Side-chain replacements in a minibinder for a PilZ domain protein

The target is a PilZ domain-containing protein from a Planctomycetota bacterium.

Target sequence: MPRNNPETGEPQMAQNQERRRHPRTSIQDLPITLDGDTPLRVRDLSQSGACFFSETPLRMMTHVRFSFDFPLPDGSNAHAEGEGVVVRCERISPALGHYEVALFFQDLYPGSDRAIRDYLEAVA

Starting minibinder: MSEKVRRILDELRRRQGELTLEELAELAYRLRQANPMTPEERREQWREFYKIMKEHLRERGIPVQ

In silico complex, binder last:
Amino acid sequence: MPRNNPETGEPQMAQNQERRRHPRTSIQDLPITLDGDTPLRVRDLSQSGACFFSETPLRMMTHVRFSFDFPLPDGSNAHAEGEGVVVRCERISPALGHYEVALFFQDLYPGSDRAIRDYLEAVA
Amino acid sequence: MSEKVRRILDELRRRQGELTLEELAELAYRLRQANPMTPEERREQWREFYKIMKEHLRERGIPVQ
């Protein structure tokens, strides 16, 4: 389907400054903690969610409390914490951790939105 | 309920069965960003969103919490 000029023909749903999809950043060496349990390895991160690897499945729509301790370039850490909801859980090879889980960040505790944004900007 | 929130919920209802998980997450993010009123209104908006989303998942045979 032909698209009009990007300056004039974009769909109405995409006219604001933010895109419909949030940028995902592939991440190495970042743990996510769920409900205070053993940290899990993050695959990617955005302002709205994370995908991470788990040895066990998480049921869809499970609510969890999550946290991050983000290493920043100046050697300090930034803490983010909130409540999230499992929105995808797929079986993958055991070499990658058995399951790939996507979590949506429903609520962020104070300062966490800034912490996530600062980290994403630092690793970009 | 604001007009922005209503449009998000209406889109979710109308496109039930057509949305990918990424599109569902995008709608949820838009809801998180839409006109946060009181804590009670915020909880009610999420309750309605999850109700529709759970119905969607159950129709696909996906167990939900």

All structures and binding effects described here are predicted by computation, and none has been measured in a laboratory.

The first variant is P63D, in the binder's tail, where the proline only grazes target R59 and M60. Predicted binding is about the same. The aspartate forms a salt bridge with R59, but an exposed ion pair competes with water and may be worth little. The starting design remains the parent sequence.

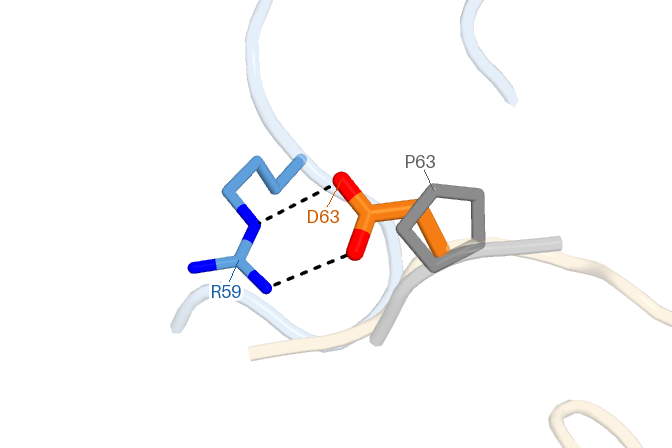
P63D beside target R59, with the old side chain in gray, the new one in orange and target residues in blue. In every panel, a dashed line is a polar contact in that particular model; the text goes by what most predictions agree on, which may be fewer bonds.

R32Y replaces an arginine in the binder's second helix that hydrogen-bonds to the backbone of target Q47 and F105 and lies against F104 and Q106. The variant underperforms in silico and is dropped. Its placement is too uncertain to read contacts from, though a rigid tyrosine probably cannot reproduce arginine's reach to those backbone groups.

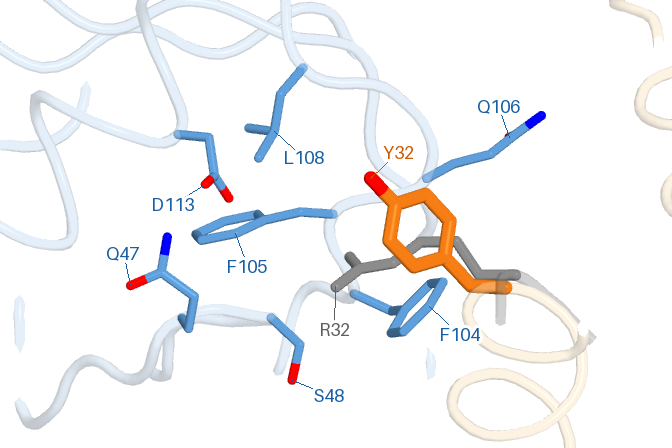
R32Y with target Q47, F104, F105 and Q106.

In the third helix, Y50 contacts target M61, H63 and V85 and hydrogen-bonds to Q106. Shrinking it with Y50S leaves the score essentially level, and the parent sequence stays. Serine hardly reaches M61, but binder L21, E22 and A25 gain contacts with target V87, R88 and F104, respectively, which may compensate.

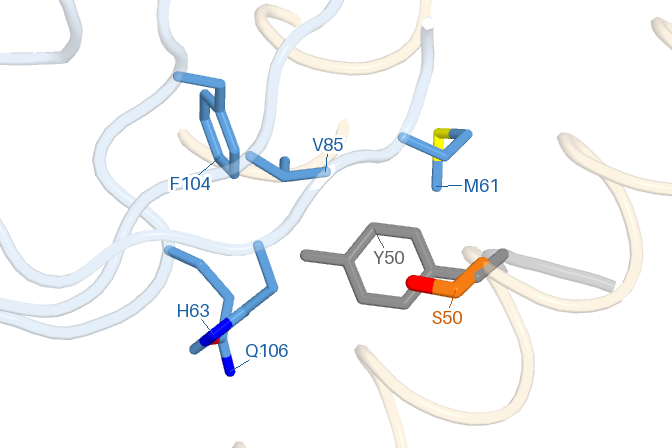
Y50S with target M61, H63, V85 and Q106.

E26D shortens a second-helix glutamate that rests on target R20 and R21 and hydrogen-bonds to the R21 backbone. No appreciable change is predicted, so glutamate is retained. The aspartate hydrogen-bonds to target H22 instead, apparently an even trade.

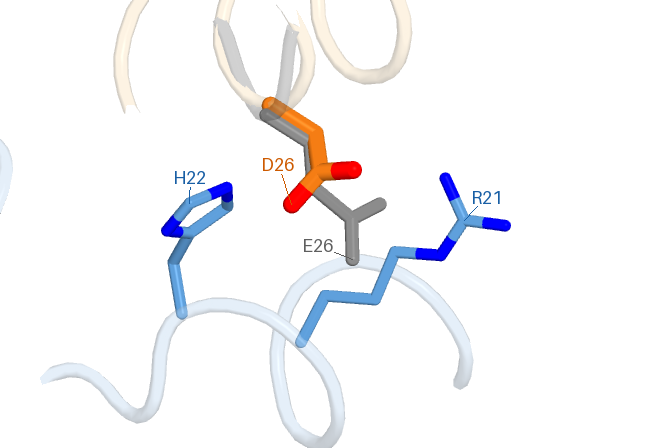
E26D near target R21 and H22, with the old binder overlaid on the new pose.

One turn along, binder Y29 sits against target H22 and S48. Y29Q is predicted to impair binding and is set aside. The model yields no reliable arrangement, but a flexible amide plausibly makes a poor substitute for the ring's broad surface.

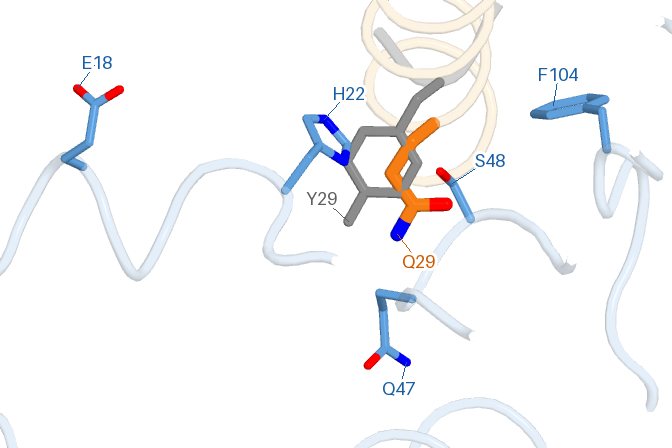
Y29Q with target H22, Q47, S48 and F104.

Q45L changes a third-helix residue that has no consistent contact with the target. The result is a large predicted gain, and this variant becomes the parent sequence. Leucine makes no steady contact either, yet the binder shifts: its L21 and E22 reach target V87, and E22 pairs with R88, while its R32 loses the hydrogen bond to Q47. The effect seems indirect, perhaps arising from how the binder's own helices fit together.

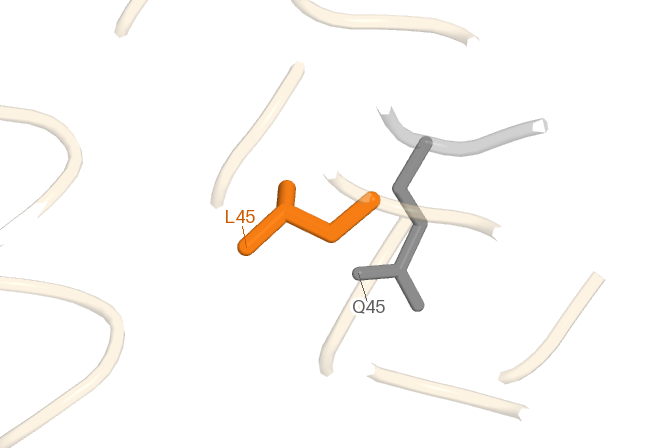
Q45L, with no target residue close enough to draw.

Binder L21, early in the second helix, now nestles against target M60 and V87. L21E is far inferior by the score and is discarded. The glutamate forms a salt bridge with target R88, but the pose moves and neighboring E22 loses its own bridges to R24 and R88. Giving up a hydrophobic contact to compete for an already paired arginine looks like a poor exchange.

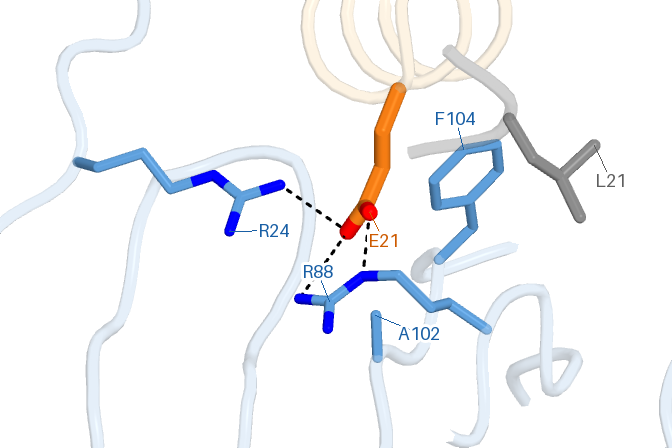
L21E with target R24, R88, A102 and F104, with the old binder overlaid on the new pose.

L57F enlarges a third-helix leucine that touches target M60 and M61. This brings a predicted loss, so leucine stays. The ring keeps both methionines and adds V87, but the binder moves, pulling its L21 off M60 and its E22 away from R24 and V87. The extra bulk probably disturbs a better fit nearby.

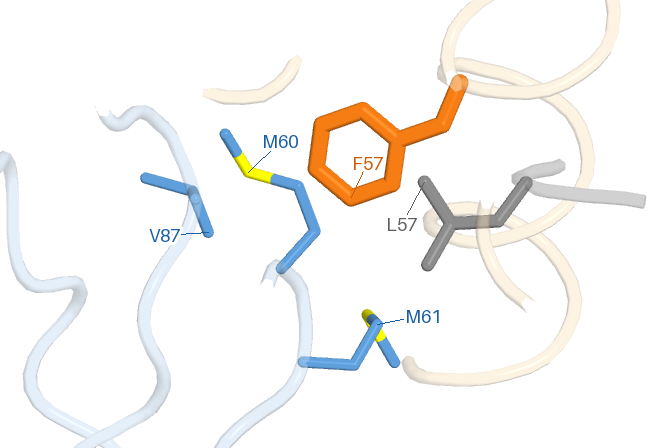
L57F with target M60, M61 and V87.

M37, in the loop between the binder's second and third helices, has no lasting contact with the target. M37L outperforms the parent sequence in silico and takes its place. Leucine also stays off the target, and binder W46 loses its contact with target F104, so the contacts do not explain the gain. A less flexible side chain might steady the loop.

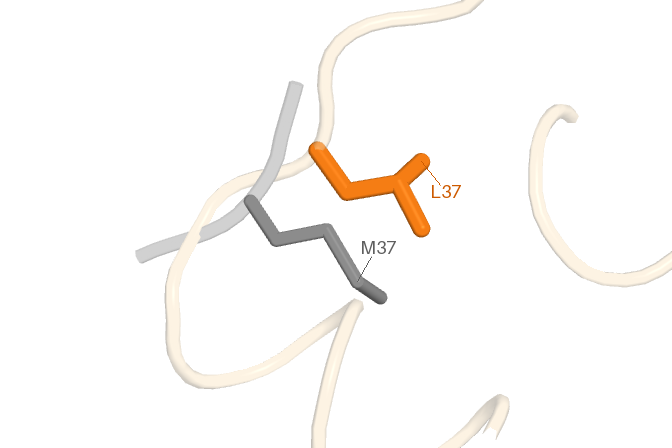
M37L, with no target residue within drawing range.

E22I replaces the binder glutamate that bridges target R24 and R88 while lying against V87 and A102. A large predicted loss follows, and the replacement is rejected. Isoleucine still touches R88 and A102, but it cannot form salt bridges, and the pose shifts. This spot between two arginines appears to need a negative charge.

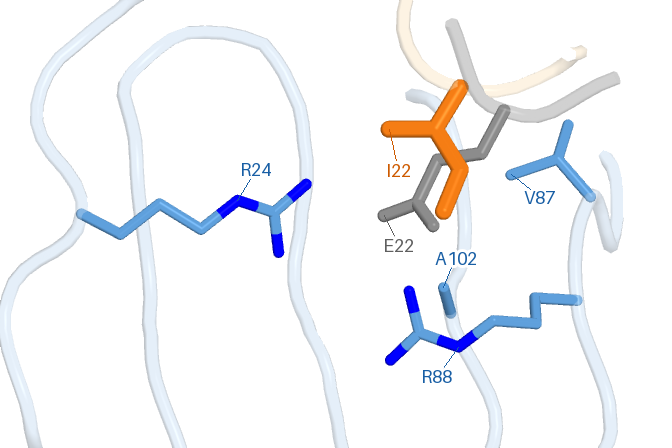
E22I with target R24, V87, R88 and A102.

Next door, binder E23 only brushes target R21. E23W is predicted to impair binding severely and is not kept. The tryptophan reaches target N4 and E18, and the binder changes position. Accommodating so large a ring may draw it out of a better pose.

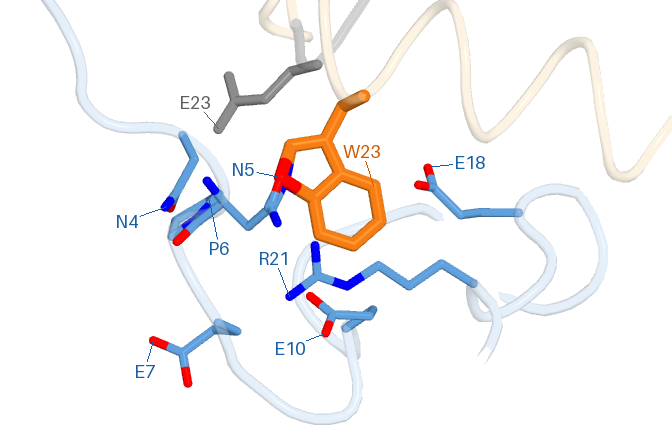
E23W with target N4, E18 and R21.

A28Y puts a ring on the second helix, where the parent's alanine makes no steady target contact. The variant is superior by the score and becomes the parent sequence. Tyrosine settles against target F104, and binder W46 regains its contact with that same residue. The gain likely comes from enclosing the phenylalanine with aromatic side chains.

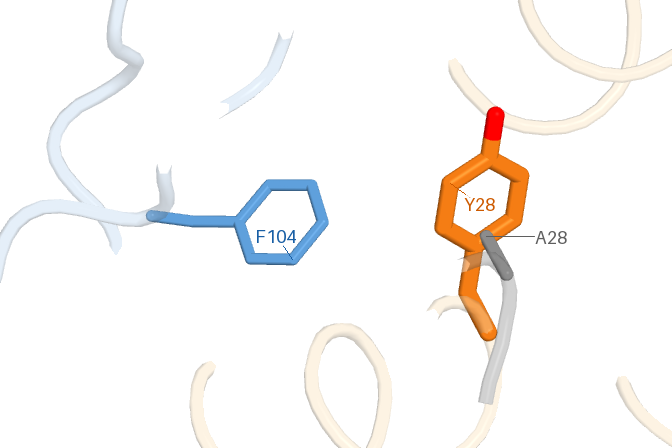
A28Y beside target F104.

Y28R then swaps that tyrosine, with its contact to target F104, for arginine. It underperforms badly in silico, so tyrosine remains. No dependable pose emerges. Since alanine also trails tyrosine, the site seems to reward a ring more than size alone, and a charge may be unwelcome.

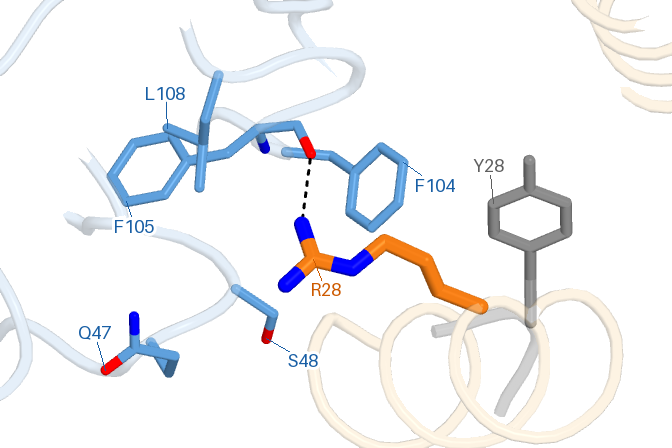
Y28R with target Q47, S48, F104 and F105.

Back in the binder's tail, V64 makes only glancing contact with target M61. V64I scores about even with the parent sequence and is not adopted. Isoleucine meets M61 more fully, and in a shifted pose binder Q65 makes a backbone hydrogen bond with target M60. Contacts from a probably mobile tail seem to add little.

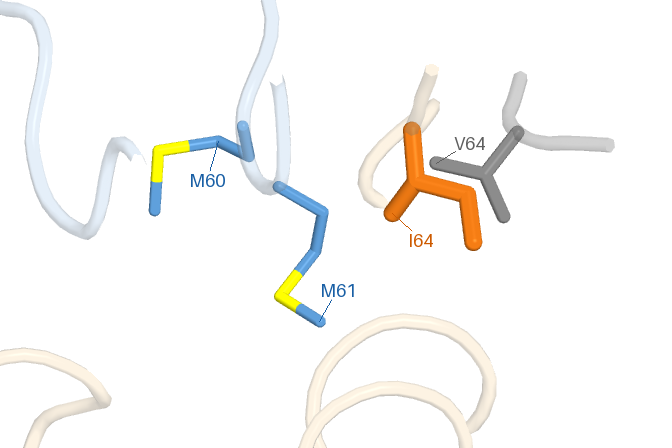
V64I with target M60 and M61.

E23Q removes the charge from a binder glutamate that has no steady partner in the current parent. The prediction is essentially unchanged, and so is the parent sequence. Glutamine finds no partner either, suggesting that the trouble with tryptophan was its bulk or hydrophobicity more than the lost charge.

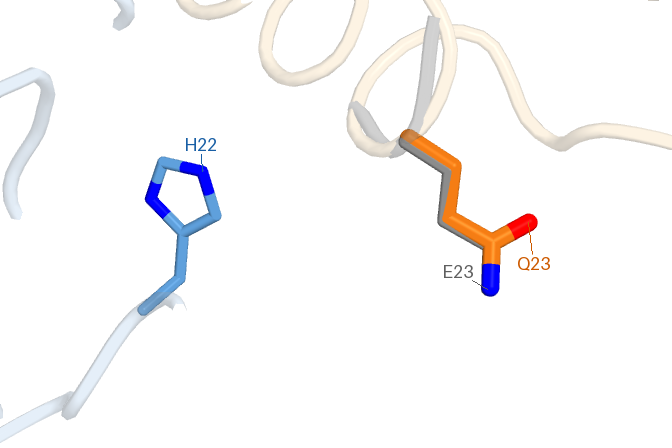
E23Q near target H22.

Late in the second helix, binder A34 touches target M13. A34K is neutral by the score and is not carried forward. Lysine loses that contact, while the pose shifts and binder R30 hydrogen-bonds to target H22. The M13 contact may be minor, or the new bond may offset its loss.

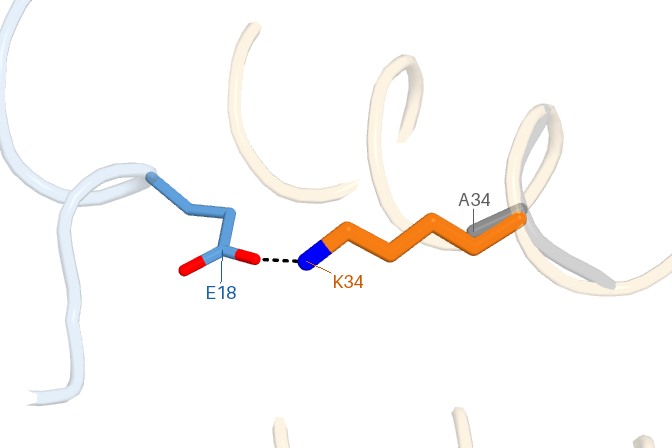
A34K near target E18, with the old binder overlaid on the new pose.

Y29D revisits a binder tyrosine that now lies against target Q47, S48 and F104. It gives a predicted loss, and tyrosine is kept. Aspartate hydrogen-bonds to target H22 and still touches F104, but leaves Q47 and S48, while binder R30 comes close to the like-charged target R21. As with glutamine, a smaller polar group apparently cannot cover the ring's surface.

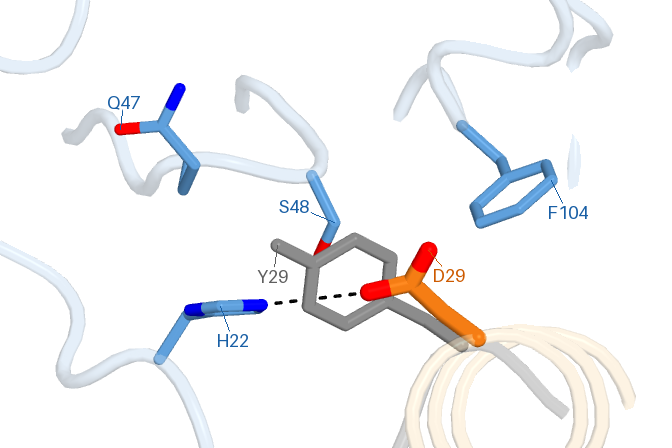
Y29D with target H22, Q47, S48 and F104.

The best design overall combines A28Y, M37L and Q45L. It is far superior to the starting design by the score, and its interface is modelled with confidence.

Final minibinder: MSEKVRRILDELRRRQGELTLEELAELYYRLRQANPLTPEERRELWREFYKIMKEHLRERGIPVQ

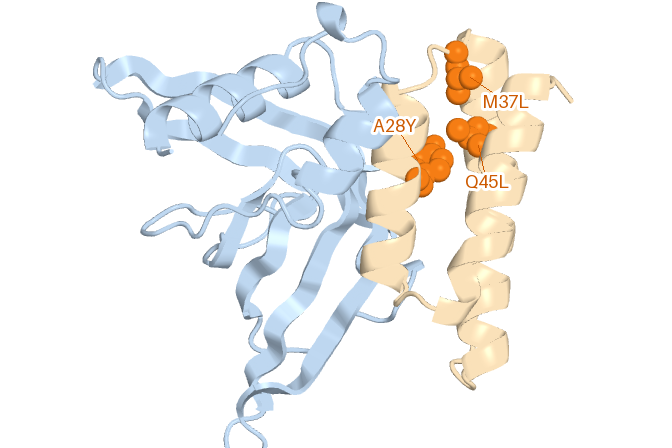
The final complex, with the target in pale blue, the binder in pale orange and side chains that differ from the start as orange spheres.

Against this target, the predictions favor aromatic side chains around F104, supplied by binder Y28 and Y29 together with the untested W46. They favor a glutamate at binder position 22 to pair with target R24 and R88. For the hydrophobic patch of target M60, M61 and V87, they favor leucines at binder positions 21 and 57. Leucines at 37 and 45 also improve predicted binding, despite making no steady target contact.

The predictions argue against charge at binder positions 21 and 28, small polar residues at 29, a hydrophobic replacement at 22, and bulky rings at 23 and 57. Arginine is preferred to tyrosine at 32, though that comparison comes from the starting pose. Positions 26, 34, 50, 63 and 64 each tolerate the replacement tried, and a new contact is worth little in these models if it disturbs the fit around target F104, V87 and R88.